# Tuning a minibinder against a transcriptional regulator

The starting design is a 93-residue minibinder that lays the acidic face of its β-sheet across several helices of a transcriptional regulator.

Target sequence, possibly one domain of the protein: MRLTSGDEPQDQHGLDATVANVTDSNNRQPSGTAMKPETAAKKLGIYLPAAPEDFQNNAVTHAELRELQQNPPEWLARLRREGPHPRPVVAQKLGISISALKRAELDKPLTTAEIKELLADQPEWLGAERQKLAENRNAENAE

Starting binder: SNYYGGDMEVELDRNSDGSEDMFIYVDPEDLKKIAEYLRELLPVQVELNPYGNVSLNHVKFSEEEVKELVKTIAKKFGLSQEVPIELYDNYPQ

Predicted complex (target, then binder):
């Protein structure tokens, strides 16, 4: 009934926990709201092992994450531009699905330069996977 | 053959307060649509992260609720029903 019923009033979804979020959620989280560096890296779109060790080894508060997003330090700006990039970003930049990246055993970080080299001198598997994804989009544009 | 051509992966990361952030990875064309859908469906914070994911922040879903939500999203957007779901930081190697 909760998540499986899309027709029922959605005000019941998430029930008590979600309603509590609405009614009493407030500013009392300075020390209790922190995420692991792995979680923060996912929100920042970066490959955690390439970040500074201090970032890798410490919990990240909501305020710290917001500051990083609003005023990215040079190390963050560089990781976002040059990589190495995490798997979802690699798949996105190559124009293939995440499953395709796993099949190719490229389930590892790649730099922007490495991604550009792959795109410029495409192996057959990459060209095929890119075409498959593009064909799915063209089929949805059906005429 | 699959019903549609898209894939989805899901990861759940635990926060210090015991809540979780649920990350949804899909092809770029679907990210914005999925974020908008989830904002209408759920009274939780939904972030559209420009780096390949949508996150539901500070959720406390049961495993069954996660599976049902994932199924609903995949069905709604014509994605593969075979969705890997990872729970991070419960048992590091």

Binder D13, D21, F23 and E47 gather around the target helix carrying T39, K42 and K43. Binder D7 and E9 reach a second patch, made of target R87 and the stretch from S97 to K102, while the binder's first helix meets target R137.

All structures and binding effects here are computed, and none has been checked by experiment. Substitutions are always in the binder, and each mutant is compared with the baseline, meaning the best design so far.

## The fourth strand and the loops

The first mutant changes Y to N at position 4, P to K at position 28 and N to D at position 57. The modelled interface improves, and this becomes the baseline. Binder D57 turns a hydrogen bond with target K43 into a salt bridge, binder N4 hydrogen-bonds to target E140, and K28 largely gives up the proline's packing on target Q92. As the binder resettles, its D30 pairs with target R137 and its D21 loses a bridge to target K43. Better charge pairing is plausible, but no substitution can take sole credit.

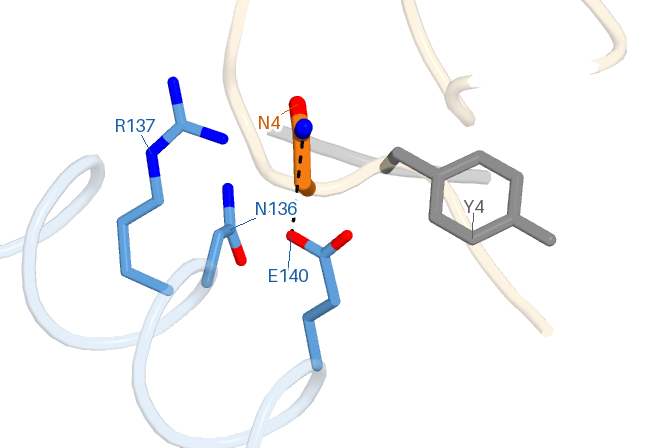
Y to N at position 4, with the old side chain overlaid in gray, the new one in orange, and target N136, R137 and E140 in blue. The close-ups each come from a single predicted structure, whose polar contacts are dashed; a bond that most other predictions lack is treated as absent in the text.

With S to E at position 16 and H to N at position 58, predicted binding is stronger, so both are kept. Binder position 16 has no lasting contact in either model, N58 lacks the histidine's packing against target T33, and binder N4 lets go of target E140. These contacts don't explain the gain.

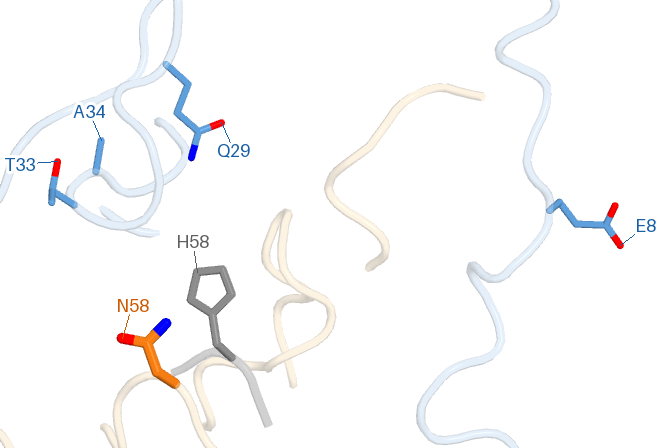
H to N at position 58, with target E8, Q29, T33 and A34.

## The loop before the first strand, and the periphery

Changing D to Y at position 7, N to Q at position 49 and N to V at position 53 is expected to hurt badly. Binder D7 hydrogen-bonds to target S97 and S99 at the start of a helix, a classic site for a small carboxylate, whereas tyrosine only grazes them. Binder Q49 still rests on target K43, but V53 loses the asparagine's hydrogen bond to the target K42 backbone. Either loss could matter.

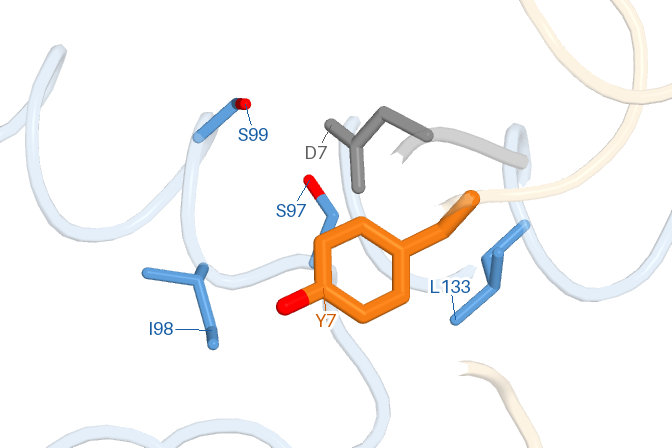
D to Y at position 7, with target S97, I98, S99 and L133.

The mutant with K to P at position 60 and P to V at position 92 scores below the baseline. Neither loop position holds the target before or after, though binder D21 slips off target T39. Proline restricts the backbone, so altered loop shape is one possible cause.

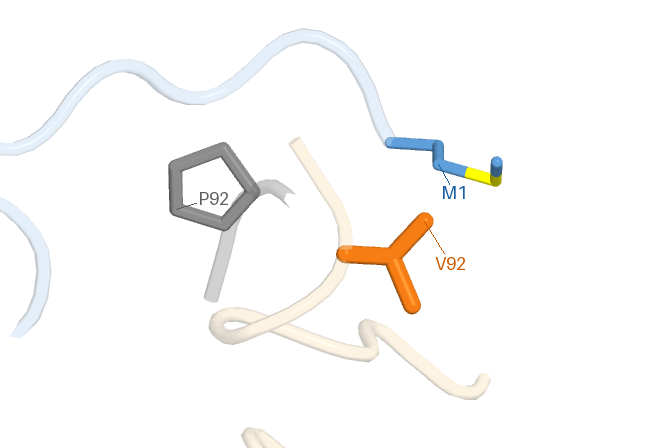
P to V at position 92, old binder overlaid, with target M1.

Predicted binding is much weaker with D to G at position 7 and E to N at position 16. Glycine has no side chain to hydrogen-bond with target S97 and S99, and binder N16 merely brushes target K36. Binder E9 also loses its salt bridge to target K102. Having now seen a large and a tiny replacement, I suspect the aspartate's chemistry is what counts.

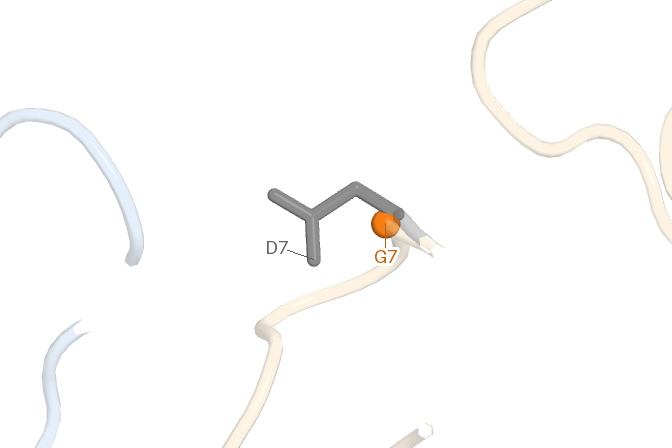
D to G at position 7, old binder overlaid, with no target residue near enough to draw.

Next come R to K at position 14 and L to I at position 87, and the mutant is inferior by the score. Neither original residue has a firm target contact. Binder K14 only skims target K36, and binder S55 loses its hydrogen bond to target K43. The substituted sites offer no clear explanation.

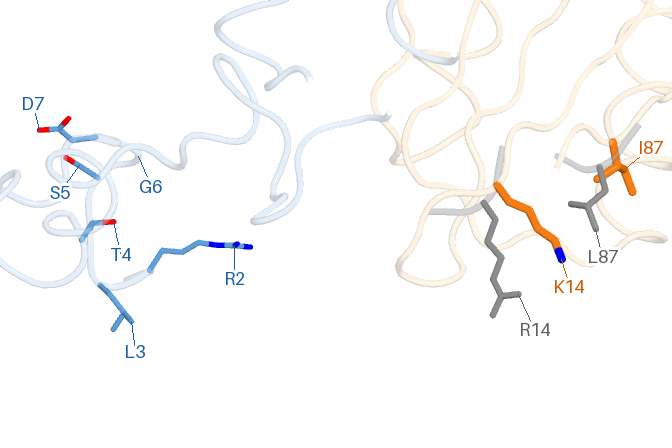
R to K at position 14 and L to I at position 87, with target R2 through D7.

## The sheet face and the first helix

Combining Y to H at position 25, E to W at position 29 and Y to T at position 91 makes the modelled interface deteriorate sharply. Binder Y25 spans target P88 and I98, while the smaller histidine reaches only P88. Binder W29 abandons target R137, T91 mostly withdraws from target K36, and binder D27 loses its bridge to R137. Lost packing and lost charge pairing may both contribute.

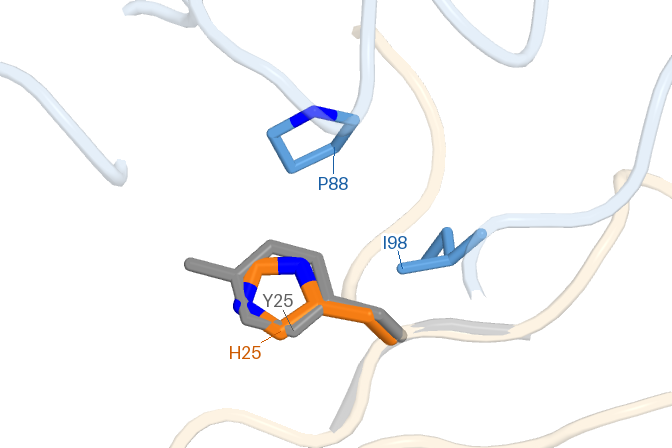
Y to H at position 25, old binder overlaid, with target P88 and I98.

A mutant carrying D to N at position 13 and Y to I at position 25 scores far below the baseline. Binder N13 keeps the hydrogen bond to target T39, but the neutral amide loses the salt bridge and packing with target K42. Binder I25, like histidine, touches target P88 and misses I98, which suggests that reach matters here.

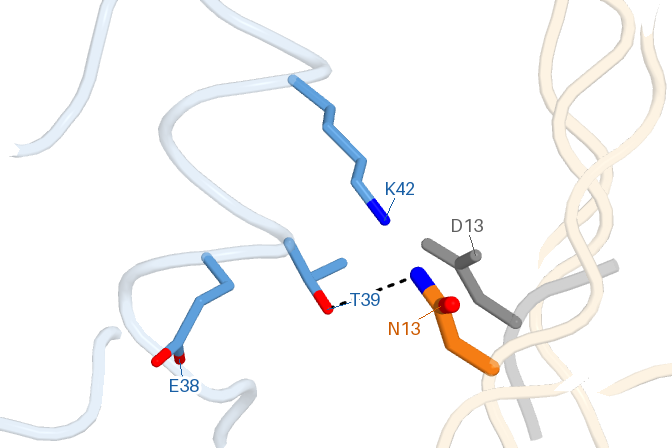
D to N at position 13, with target E38, T39 and K42.

Swapping D to R at position 30, E to R at position 47 and D to L at position 57 leaves predicted binding far weaker. Binder R30 does gain hydrogen bonding to target N136 and lies against target R137. However, binder positions 47 and 57 both surrender salt bridges to target K43. Stripping acids from around that lysine probably outweighs the new contacts.

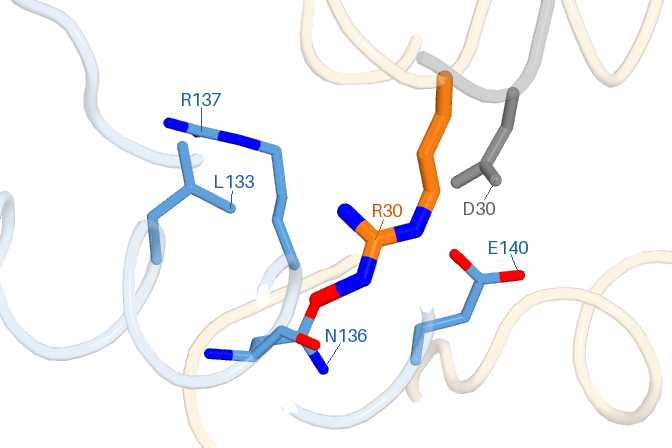
D to R at position 30, with target L133, N136, R137 and E140.

Together, D to L at position 27 and N to D at position 90 are expected to hurt. Binder L27 still sits against target L133 but cannot pair with target R137, and position 90 stays at the fringe of target K36. Binder D7 also loses a hydrogen bond to target S99, so the cost may extend beyond the missing charge.

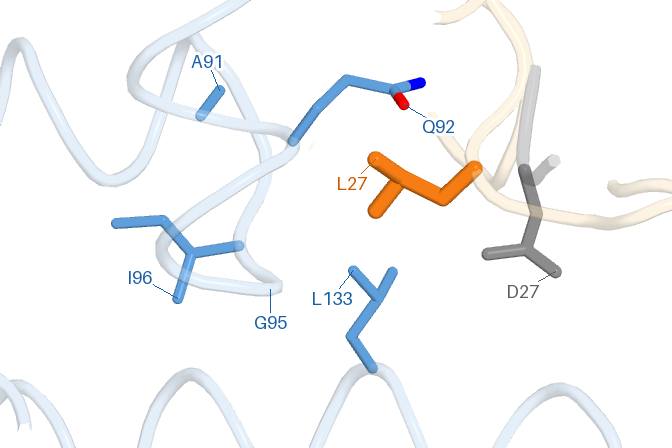
D to L at position 27, old binder overlaid, with target Q92, I96 and L133.

## Around target K42 and K43

The modelled interface deteriorates markedly with D to N at position 13, E to K at position 20 and N to G at position 49. Binder N13 again lacks the bridge to target K42, this time losing the hydrogen bond to target T39 too. Binder G49 leaves no side chain against target K43, and position 20 has no stable contact either way. The repeat points toward D13's charge, without isolating it.

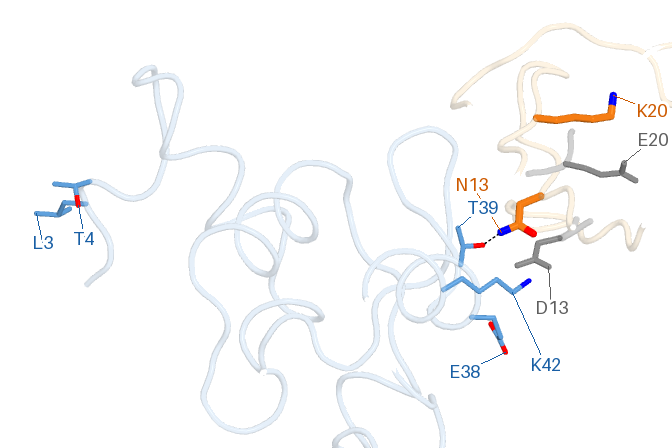
D to N at position 13 and E to K at position 20, with target E38, T39 and K42.

With N to I at position 49 and S to T at position 55, the mutant is superior by the score and becomes the baseline. Binder I49 lies against target K43, as the asparagine does, and may better suit the lysine's hydrocarbon stem. Binder T55 and E47 lose their polar links to that lysine. Meanwhile the binder repositions, bringing its D21 against target K43, its D7 against target I98, and its V26 backbone into a hydrogen bond with target Q92. The benefit could come from this overall fit.

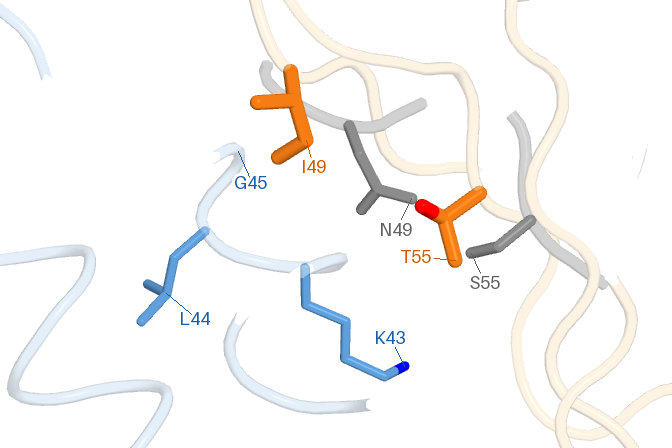
N to I at position 49 and S to T at position 55, with target K43, L44 and G45.

## The binder's tail and the turn at position 52

Changing S to K at position 80, I to V at position 85 and P to V at position 92 gives much weaker predicted binding. None of the original residues engages the target consistently. Binder V92 now leans on target K36 and V85 stays clear, but K80 lands near target R103, where repulsion is a reasonable suspect.

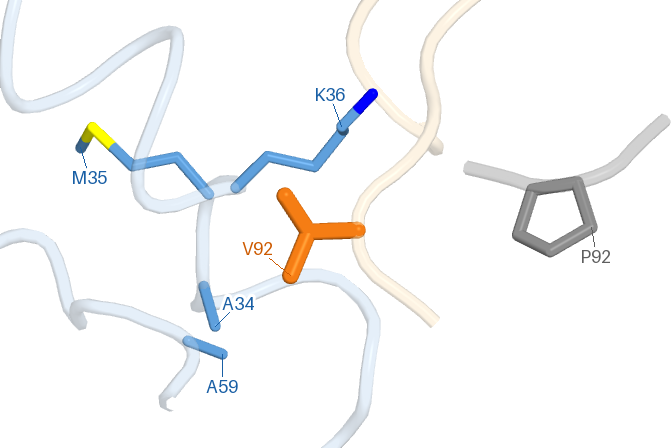
P to V at position 92, old binder overlaid, with target A34, M35 and K36.

The pairing of G to S at position 52 with T to K at position 72 scores below the baseline. The binder G52 backbone hydrogen-bonds to target Q92, whereas serine makes only glancing contacts. Neighboring binder Y51 comes off target K93, and position 72 remains out of contact.

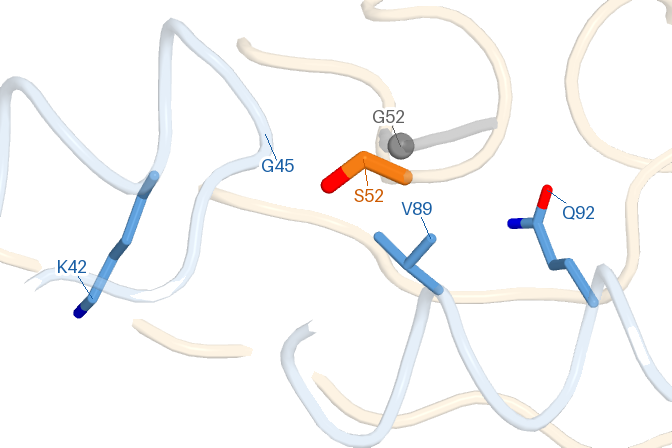
G to S at position 52, with target K42, G45, V89 and Q92.

When G to S at position 52 comes with P to V at position 92, the modelled interface deteriorates. The backbone bond to target Q92 disappears again. New packing of binder V92 on target P30 and binder D7 on target S99 apparently doesn't compensate.

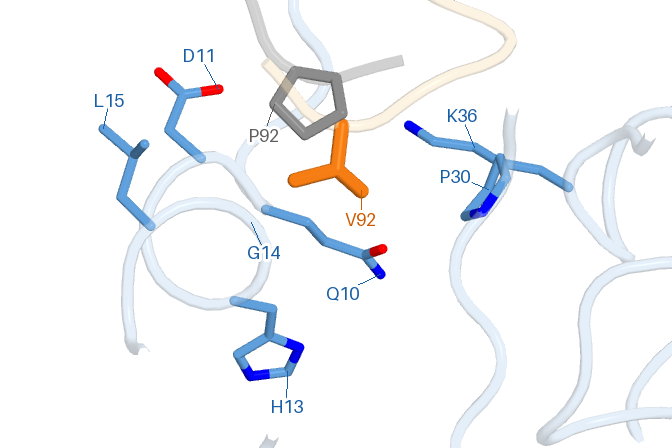
P to V at position 92, old binder overlaid, with target residues including P30 and K36.

R to K at position 14 plus G to S at position 52 is also expected to hurt. Binder position 14 has no firm contact either way, and the turn loses its hold on target Q92 and K93. Serine is never tested alone, but its consistent result with different partners suggests this turn needs glycine's small size or backbone freedom.

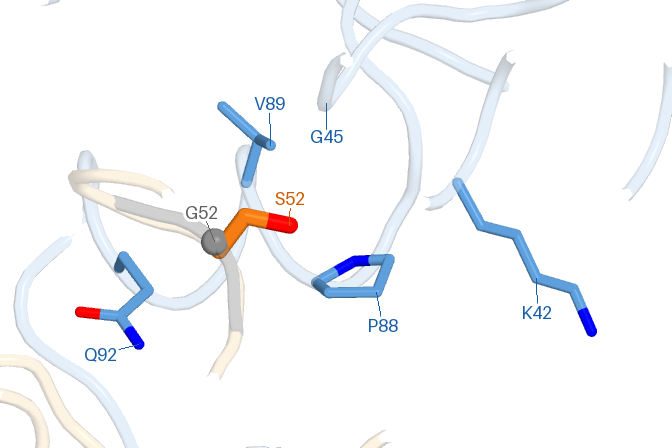
G to S at position 52, old binder overlaid, with target K42, G45, P88, V89 and Q92.

## The binder's N-terminal segment and fifth strand

The mutant with Y to K at position 3 and Y to T at position 88 is far inferior by the score. Before and after, binder position 3 has no settled contact and position 88 hardly reaches target K42, so local contacts explain little. The effect may be indirect: binder D7 loses its grip on target I98, and binder E29 replaces D30 in bridging to target R137.

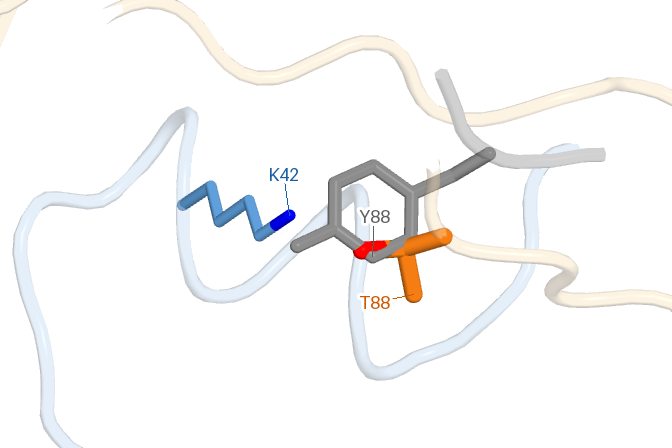
Y to T at position 88, with target K42.

Substituting D to S at position 7, E to R at position 9 and Y to R at position 88 makes predicted binding far weaker. The binder cannot be placed reliably, so its new contacts are unknown. In the baseline, binder D7 holds target S97 through S99, and binder E9 bridges target R87 and K102. An arginine between those positive charges would probably be repelled.

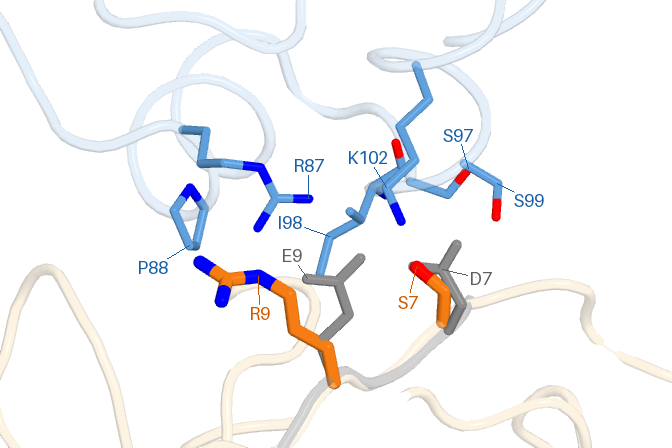
D to S at position 7 and E to R at position 9, laid onto the baseline's pose, with target R87, S97, I98, S99 and K102.

## What this target wants

The best design overall is the baseline reached with I49 and T55: SNYNGGDMEVELDRNEDGSEDMFIYVDKEDLKKIAEYLRELLPVQVELIPYGNVTLDNVKFSEEEVKELVKTIAKKFGLSQEVPIELYDNYPQ

It also carries N4, E16, K28, D57 and N58, scores far above the starting design, and has a confidently predicted interface.

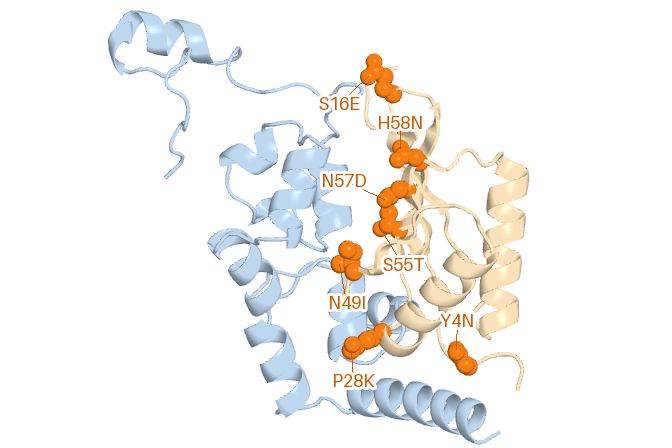
The final complex, with the target in pale blue, the binder in pale orange, and side chains that differ from the start as orange spheres.

The predictions favor an acidic binder face matched to the target's lysines and arginines. That means binder E9 at target R87 and K102, binder E11 and D13 at target K42, binder D21 and D57 at target K43, and binder D27, E29 and D30 around target R137. They also favor a small carboxylate at binder position 7 for the helix start at target S97 to S99.

Among those charges, the models prefer aromatic packing from binder F23, Y25 and Y51, and isoleucine at position 49 together with threonine at 55. In the binder's turn, G52 and N53 supply hydrogen bonds to target Q92 and the target K42 backbone. The predictions disfavor neutralizing or reversing the interface acids, shrinking binder Y25, putting serine at position 52, and placing a positive charge near target R103. Since every mutant combines substitutions, these single-position preferences remain inferences, best supported where they recur, at binder positions 7, 13, 25 and 52.